Side-chain preferences of a minibinder against a clostridial DUF1653 protein

The surface that the binder covers is a largely helical patch of a DUF1653 domain-containing protein from Clostridia, in which nonpolar side chains are bordered by acidic and small polar ones. The starting binder, 77 residues long, lays its first two helices across this patch. All structures and binding effects described here are predictions from modelled interfaces, not measurements.

Target sequence: MSRRRPKDGEIYTHFKGKQYKVLHIAVNTETEEELVIYEALYDGHGIYARPLEMFLSPVDRRKYPDVLQEYRFELTGYAAPAEPAEEEQPVKEEVPLIIRFLDLESNEEKIKFLQRHRAELNRQFLSAAAESLGYTETGKTVEMQYEGVVNCLRMKIKYETGRLR

Starting binder sequence: METPERFMERLRELLLRAYKIGGGGDSEFFRKFVAYYQKAKRLYRKANEEVSEEDYEKMIEEMKKVAEEMEEELEKQ

Co-folded model of the target and the binder:
């Protein structure tokens, strides 16, 4: 049974119980794949991307034989047009970028945060980020500091992946 | 008795105050508070692991000390 494309603003429930709001479907310019861009409706409201085919895929019954939900994501609601118009509604999010960065739980989320906010990063941010990672900064420019912090995070992720299996 | 989550919330508020006092740009002052906050996060992770009651109480006491140090540093301003 073919499934229709998710629409902006639709709310899907993952078979493990968490909810997500579809933001957009984007095209990866390098792979030409369509990606569903969606926001977690829990914790820090992380933004994720998944290939459209994977988003629409059924639950792996070999791993999860007792799950009642047929598909990995099932439509369960609709939010009003949720383009965060971001029309300068500065009210509720006066939390500085560095504090938002420090509160992220995973190194993968931290890298995504740095990439998303690349244009807003300054020396003070990057020095504090390096401090939080135990990284001794050696770069003298914002660009060198950024690359150092990102590389530090990449190494930490590789170490984590090799350990956890 | 205060939970590790309540300590983390309090420390986050202190970190935000330090950011505002430093004008967002004083890297030395704010970075001191970043170091305190990261120490607290490590204690928080350990407190959420399966540890003995003795170790848990020790971690809570250490988190209290971090909060006291951050408050003292803020009062010097």
């Amino acid at each position: 049974m073919s499934r229709r494309r998710p629409k902006d603003g639709e709310i899907y429930t993952h078979f493990k119980g968490k909810q997500y709001k579809v933001l957009h479907i984007a095209v990866n310019t390098e792979t030409e794949e369509e990606l569903v861009i969606y926001e977690a409706l829990y914790d820090g409201h992380g933004i994720y991307a998944r290939p459209l085919e994977m988003f629409l895929s059924p639950v792996d019954r070999r791993k999860y034989p007792d799950v009642l939900q047929e598909y990995r994501f099932e439509l369960t609601g609709y939010a009003a047009p949720a383009e965060p118009a971001e029309e300068e509604q500065p009210v509720k999010e006066e939390v500085p970028l560095i504090i938002r960065f420090l509160d992220l739980e995973s190194n993968e989320e931290k890298i995504k945060f740095l990439q998303r906010h690349r244009a807003e990063l300054n020396r003070q941010f990057l020095s504090a980020a390096a401090e939080s990672l135990g990284y001794t900064e050696t770069g003298k420019t914002v660009e060198m500091q950024y690359e150092g912090v990102v590389n530090c995070l990449r190494m930490k992720i590789k170490y984590e992946t090799g350990r956890l299996r | 008795m205060e939970t590790p989550e309540r300590f983390m919330e309090r420390l986050r508020e202190l970190l935000l105050r330090a950011y505002k006092i430093g004008g967002g740009g004083d890297s030395e002052f704010f970075r001191k508070f970043v170091a305190y906050y990261q120490k607290a996060k490590r204690l928080y992770r350990k407190a959420n692991e399966e540890v003995s009651e003795e170790d848990y109480e020790k971690m809570i006491e250490e988190m209290k000390k971090v909060a006291e140090e951050m408050e003292e540093e803020l009062e010097k301003q």

The nonpolar part of the site comprises target Pro96, Ile98, Ile99, Leu102 and Ala128, with Asp103, Glu131 and Ser132 alongside. Binder helix 1 contributes Arg12, Leu15, Leu16 and Tyr19, and helix 2 contributes Phe30, Arg31, Val34, Tyr37, Gln38 and Lys41. Substitutions always refer to the binder, and each variant is made from, and compared with, the running best.

1. Ala35Arg, in helix 2, improves predicted affinity over the starting design. The alanine only grazes target Glu131, whereas the arginine lies along it and forms a salt bridge. A long, positively charged side chain appears well suited to this acidic edge of the site, and Arg35 is carried forward.

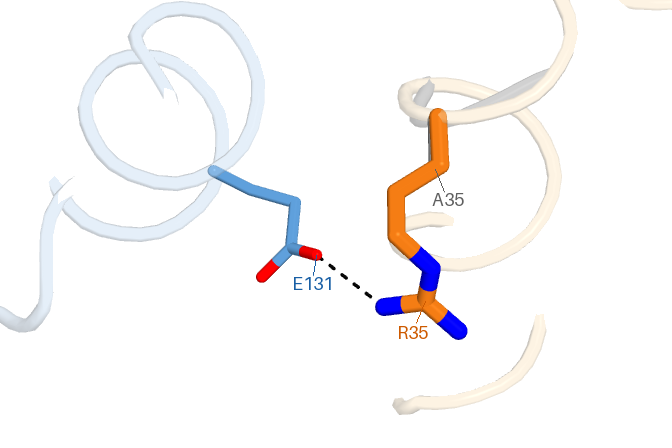
Ala35Arg beside target Glu131, with the old side chain in gray, the new one in orange and target residues in blue. Throughout, dashed lines are the polar contacts of just the one model drawn; only those that persist from model to model count as bonds in the text.

2. Relative to the running best, Arg12Phe with Arg45Gln weakens the predicted association, and the binder can no longer be placed reliably. Arg12, in helix 1, had formed a salt bridge with target Asp103 that phenylalanine cannot make, while Arg45, in helix 2, had no consistent target contact. The lost charge pair is the likelier cause, although the substitutions are not tested separately.

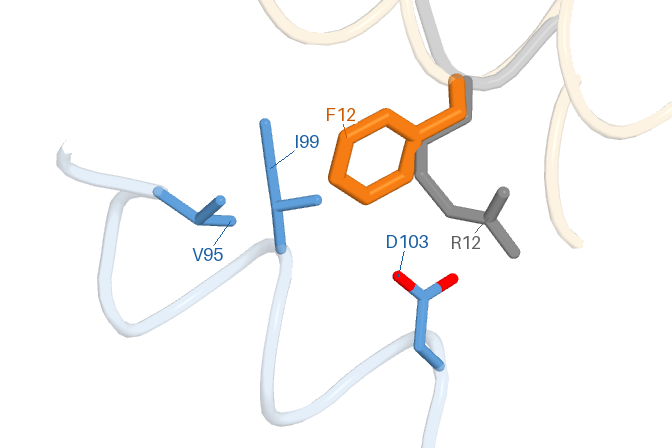
Arg12Phe with target Val95, Ile99 and Asp103.

3. Gln38Leu with Lys41Val, both in helix 2, would seem to leave predicted affinity lower. Leu38 keeps the contact with target Ser132 and adds Leu102, but the short Val41 only brushes Asp103 and cannot replace the lysine's hydrogen bonds to the backbone of target Leu102 and Leu104. The binder shifts, and Arg12 loses its packing against Asp103. These losses plausibly outweigh the new nonpolar contact.

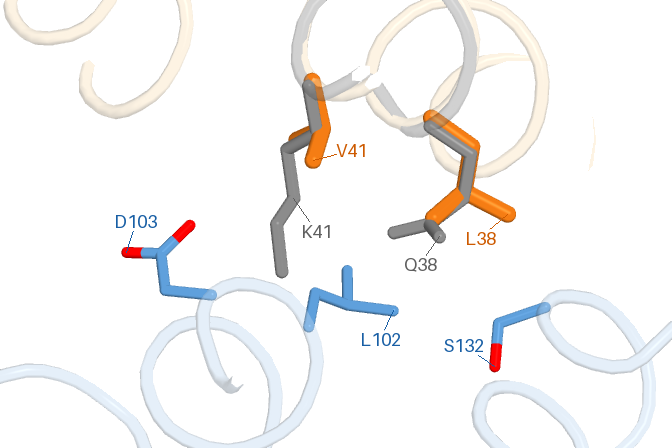
Gln38Leu and Lys41Val with target Leu102, Asp103 and Ser132.

4. Predicted affinity for the Leu15Ala and Arg35Ala variant goes down, and its position on the target becomes uncertain. The truncations remove the side chain that meets target Ile99 from helix 1 and the one that pairs with Glu131. Since the starting design docks with Ala35, the loss of nonpolar bulk at position 15 probably contributes.

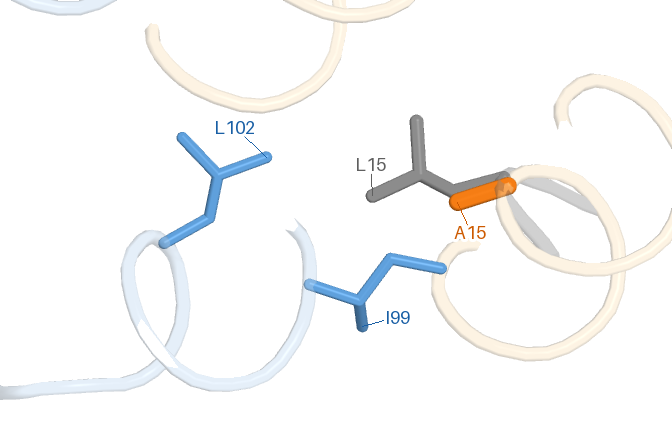
Leu15Ala with target Ile99 and Leu102.

5. With Gln38Met, modelled affinity improves over the running best. The methionine retains the glutamine's contact with target Ser132 and also reaches Leu102, while binder Lys41 no longer sits near the like charge of target Lys110. Either effect may help. Leucine made the same contacts in variant 3, which casts suspicion on Lys41Val there, though the two nonpolar residues need not be equivalent. Met38 is kept.

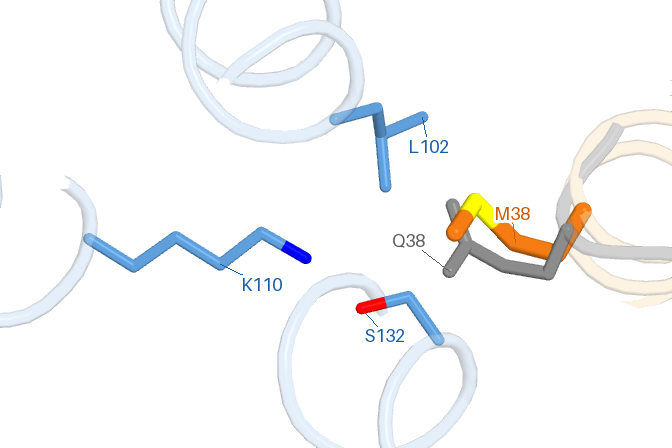
Gln38Met with target Leu102, Lys110 and Ser132.

6. Asp26Glu, in the loop between helices 1 and 2, does not appreciably alter the predicted association. The binder moves, but either acid makes only a glancing contact with target Gln124. Lengthening the side chain at the same charge apparently offers little, and Asp26 stays.

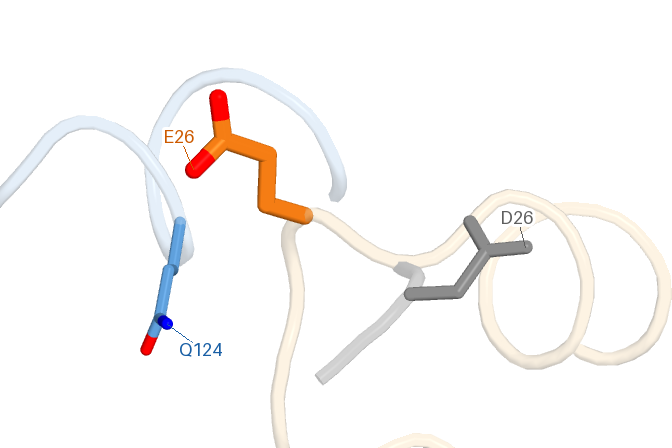
Asp26Glu beside target Gln124.

7. Arg12Gln with Val34Glu leaves expected affinity far lower, with no dependable binding mode. Glutamine gives up the charge that paired with target Asp103. In helix 2, glutamate puts a negative charge where valine had rested against target Leu102, Glu131 and Ser132, inviting both repulsion and the cost of burying an acid. Either substitution could account for the decline.

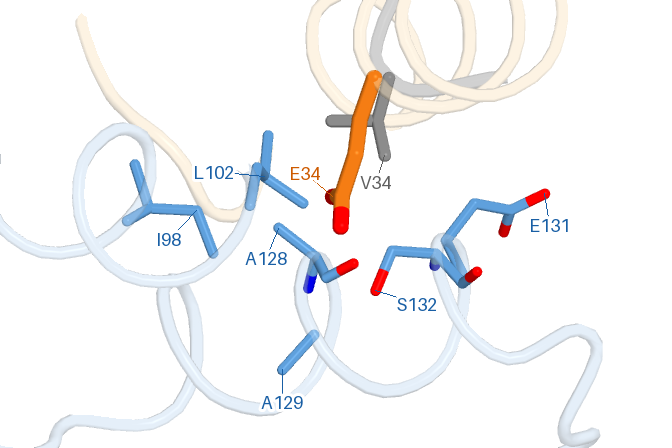
Val34Glu with nearby target residues, including Leu102, Ala128, Glu131 and Ser132.

8. Predicted affinity for the Asp26Asn and Phe33Met variant goes up. Asn26 lightly touches target Ser127 as well as Gln124, and position 33, in helix 2, has no persistent target contact with either residue. Such small differences do not explain the gain, which might arise from the removed charge or from packing within the binder. Both substitutions are retained.

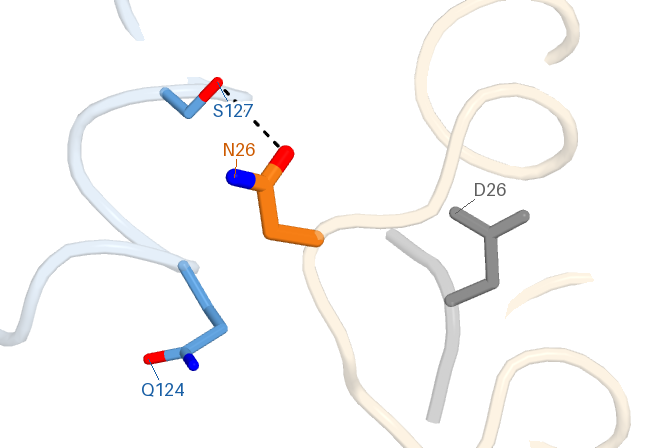
Asp26Asn with target Gln124 and Ser127.

9. Leu15Phe with Leu16Met, in helix 1, raises computed affinity above that of the running best. Leu15 had met only target Ile99, whereas the broad phenylalanine ring spans Ile98, Ile99 and Leu102. Met16 adds Ile98 to the existing contacts with Pro96 and Ile99. Binder Tyr19 leaves Pro96 to lie against target Gln124, hydrogen bonding to it through the backbone and also to the backbone of Phe125. Although binder Phe30 loses Ile98 and Val34 loses Leu102, fuller coverage of the nonpolar patch and the new hydrogen bonds seem to prevail. The pair is carried forward.

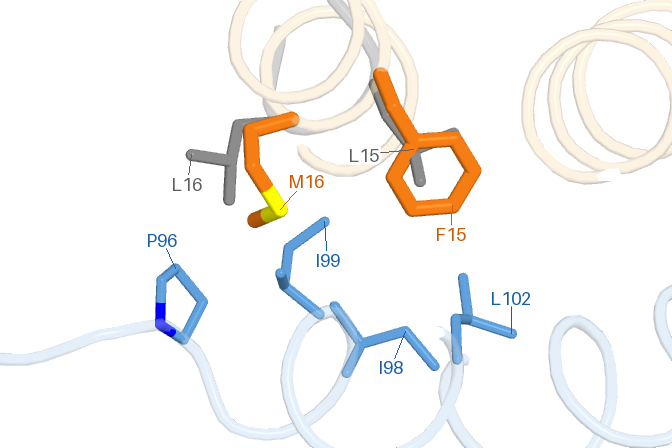
Leu15Phe and Leu16Met with target Pro96, Ile98, Ile99 and Leu102.

10. Relative to the running best, Val34Ile with Lys41Met leaves the predicted association about the same. Isoleucine meets target Ala128, Glu131 and Ser132, just as valine does. Lys41 by this stage forms a salt bridge and a backbone hydrogen bond with target Asp103, and methionine keeps only the packing. As the binder shifts, however, its Arg45 hydrogen bonds to the backbone of target Asp103 and Leu104 and contacts Glu105, which may compensate. Neither substitution is adopted here.

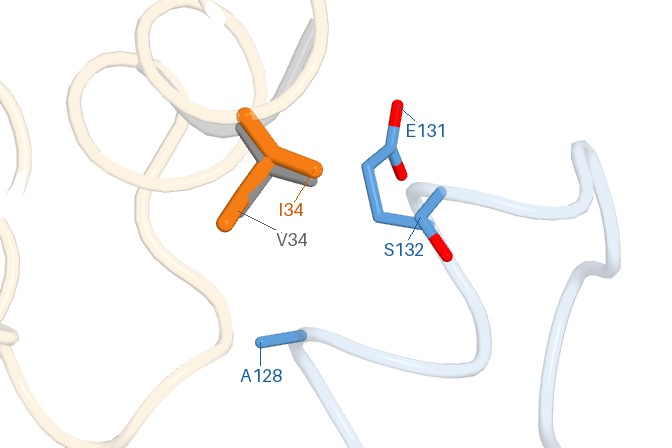
Val34Ile with target Ala128, Glu131 and Ser132.

11. It would seem that Tyr37Trp with Lys41Met lowers modelled affinity. Tryptophan, in helix 2, still covers target Ile99 and Leu102 but loses the tyrosine's hydrogen bond to Asp103. Met41 gives up its own polar bonds to that aspartate, and in the shifted complex the salt bridge from binder Arg12 also breaks. Asp103 is thus stripped of polar partners, a probable reason for the loss.

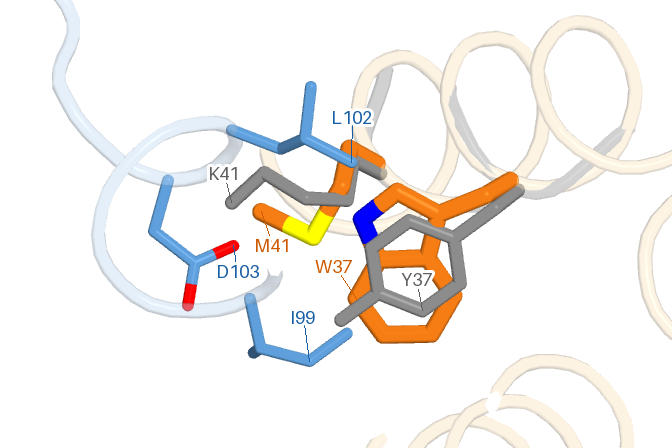
Tyr37Trp and Lys41Met with target Ile99, Leu102 and Asp103.

12. Predicted affinity for Tyr37Trp alone falls sharply. The hydrogen bond to target Asp103 and the Arg12 salt bridge again disappear, binder Met38 loses Leu102, and the Lys41 hydrogen bond moves from the backbone of Asp103 to that of Leu102. Tryptophan is therefore unfavorable on its own, presumably because it lacks the hydroxyl and its larger ring disturbs its neighbors.

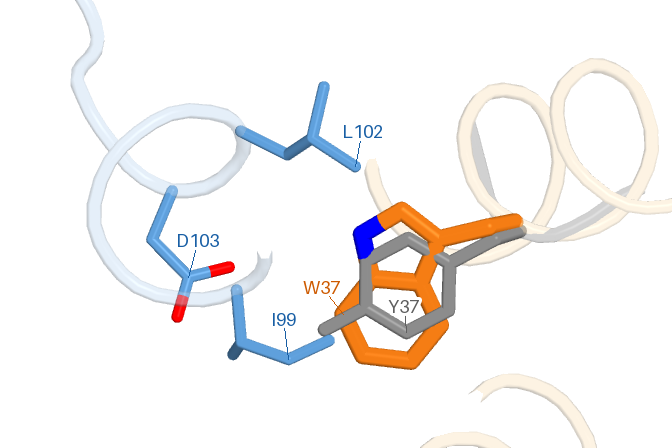
Tyr37Trp with target Ile99, Leu102 and Asp103.

13. With Tyr19Phe and Phe30Ile, computed affinity is greatly diminished. Phe19 preserves the contacts with target Ile98 and Gln124 but has no hydroxyl to offer the backbone of Phe125. Ile30 scarcely reaches Gln124 and Ala128, where the phenylalanine ring had covered both along with Ser127. The binder shifts, and its Met16 loses Ile98. The missing hydrogen bond and the reduced packing may both contribute.

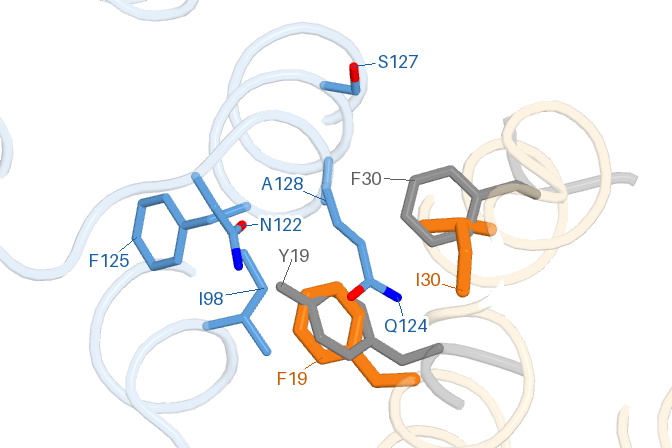
Tyr19Phe and Phe30Ile with nearby target residues, including Ile98, Gln124, Phe125, Ser127 and Ala128.

14. Relative to the running best, Met38Ala greatly weakens the predicted association. Alanine still touches target Ser132 but cannot reach Leu102. The effect extends to helix 1, where Met16 loses Ile98 and Tyr19 exchanges its packing and backbone hydrogen bond with Gln124 for contact with Pro96. Together with variant 5, this suggests that a long nonpolar side chain here helps to seat both helices.

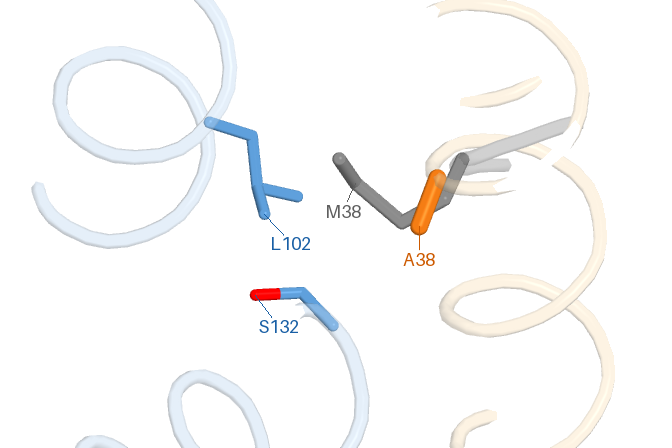
Met38Ala with target Leu102 and Ser132.

15. Arg31Ile with Val34Phe, both in helix 2, would seem to leave predicted affinity far lower, and no reliable arrangement of the complex emerges. Isoleucine removes a positive side chain that lay against target Glu131. Phenylalanine may be too large for the space that valine fills beside Ala128, Glu131 and Ser132. The two effects cannot be separated.

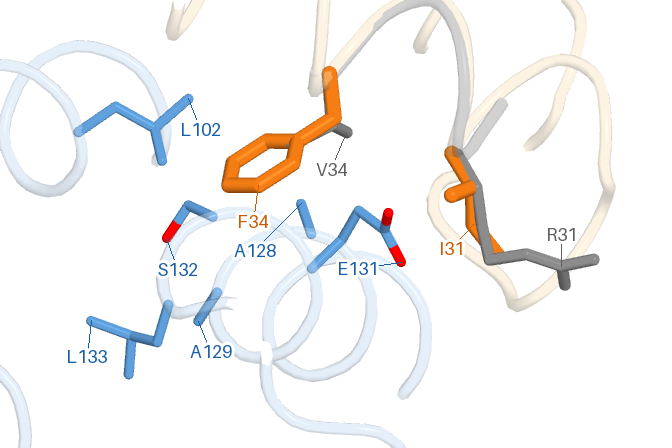
Arg31Ile and Val34Phe with nearby target residues, including Ala128, Glu131 and Ser132.

16. Predicted affinity for the Phe15Tyr and Gly24Ala variant goes down. Tyrosine meets the same target residues, Ile98, Ile99 and Leu102, but brings a hydroxyl into nonpolar surroundings. In the loop, Ala24 loses the glycine's faint contacts with target Arg123, Gln124 and Ser127, and may restrict the backbone. Either cost could outweigh a new salt bridge between binder Arg45 and target Glu105.

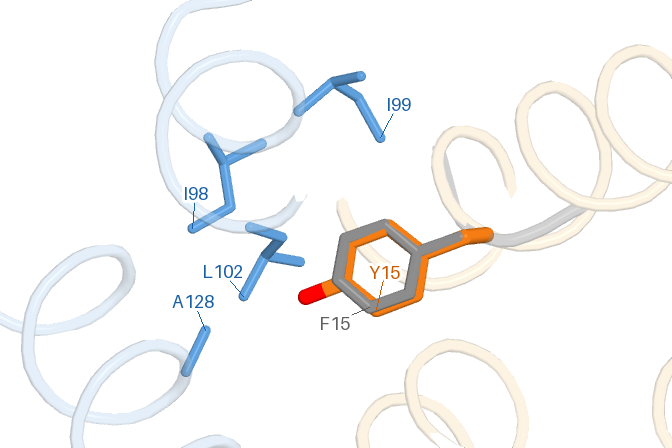
Phe15Tyr with target Ile98, Ile99, Leu102 and Ala128.

17. Leu11Ile with Lys41Met improves predicted affinity over the running best. Position 11, in helix 1, makes no lasting target contact before or after. As in variant 10, Met41 keeps only the packing against target Asp103, the binder shifts, and Arg45 engages the backbone of Asp103 and Leu104 as well as Glu105. The contacts do not explain why this pairing fares better, although Ile11 might adjust the binder's internal packing. Both substitutions are kept.

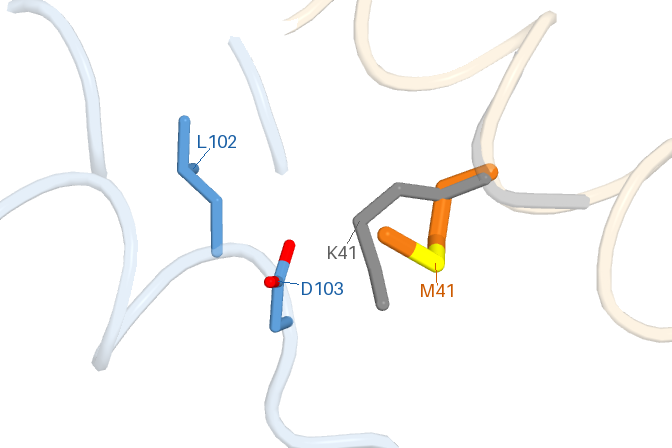
Lys41Met with target Leu102 and Asp103.

Variant 17 is the best design overall, with a confidently modelled interface and a predicted affinity far above that of the start. It carries Leu11Ile, Leu15Phe, Leu16Met, Asp26Asn, Phe33Met, Ala35Arg, Gln38Met and Lys41Met. Its footprint also includes binder Asn48 against target Lys18, binder Glu53 against target Tyr64 and binder Tyr56 against target Lys16, although none of these positions is varied.

Final binder sequence: METPERFMERIRELFMRAYKIGGGGNSEFFRKMVRYYMKAMRLYRKANEEVSEEDYEKMIEEMKKVAEEMEEELEKQ

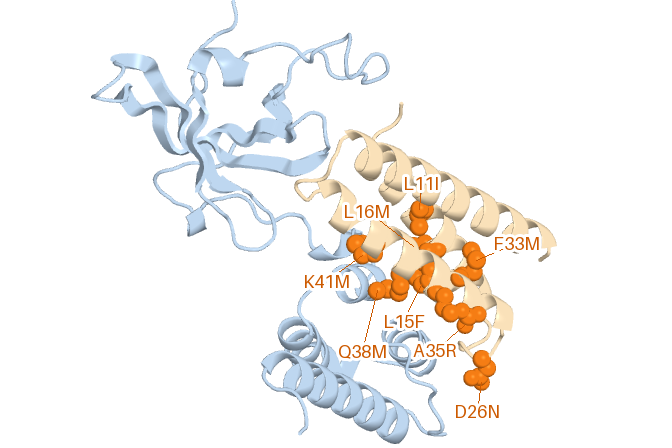
The final complex, with the target in pale blue, the binder in pale orange and side chains that differ from the start as orange spheres.

Taken together, the predictions favor generous nonpolar coverage of target Ile98, Ile99 and Leu102, supplied by binder Phe15, Met16 and Met38. Near target Ala128, they favor an aromatic ring at binder position 30 and a compact aliphatic residue at 34. Around this core, they favor arginine at 12 for Asp103, arginines at 31 and 35 for Glu131, and tyrosines at 19 and 37, whose hydroxyls can reach the Phe125 backbone and Asp103 respectively. Position 41 accommodates lysine, or methionine when Arg45 takes up the neighboring target backbone.

The clearest substitutions to avoid are tryptophan at 37 and alanine at 38, each predicted to be costly alone. On the weaker evidence of paired substitutions, the predictions also disfavor losing the charge at 12, alanine or tyrosine at 15, an acid or a bulky ring at 34, and valine at 41.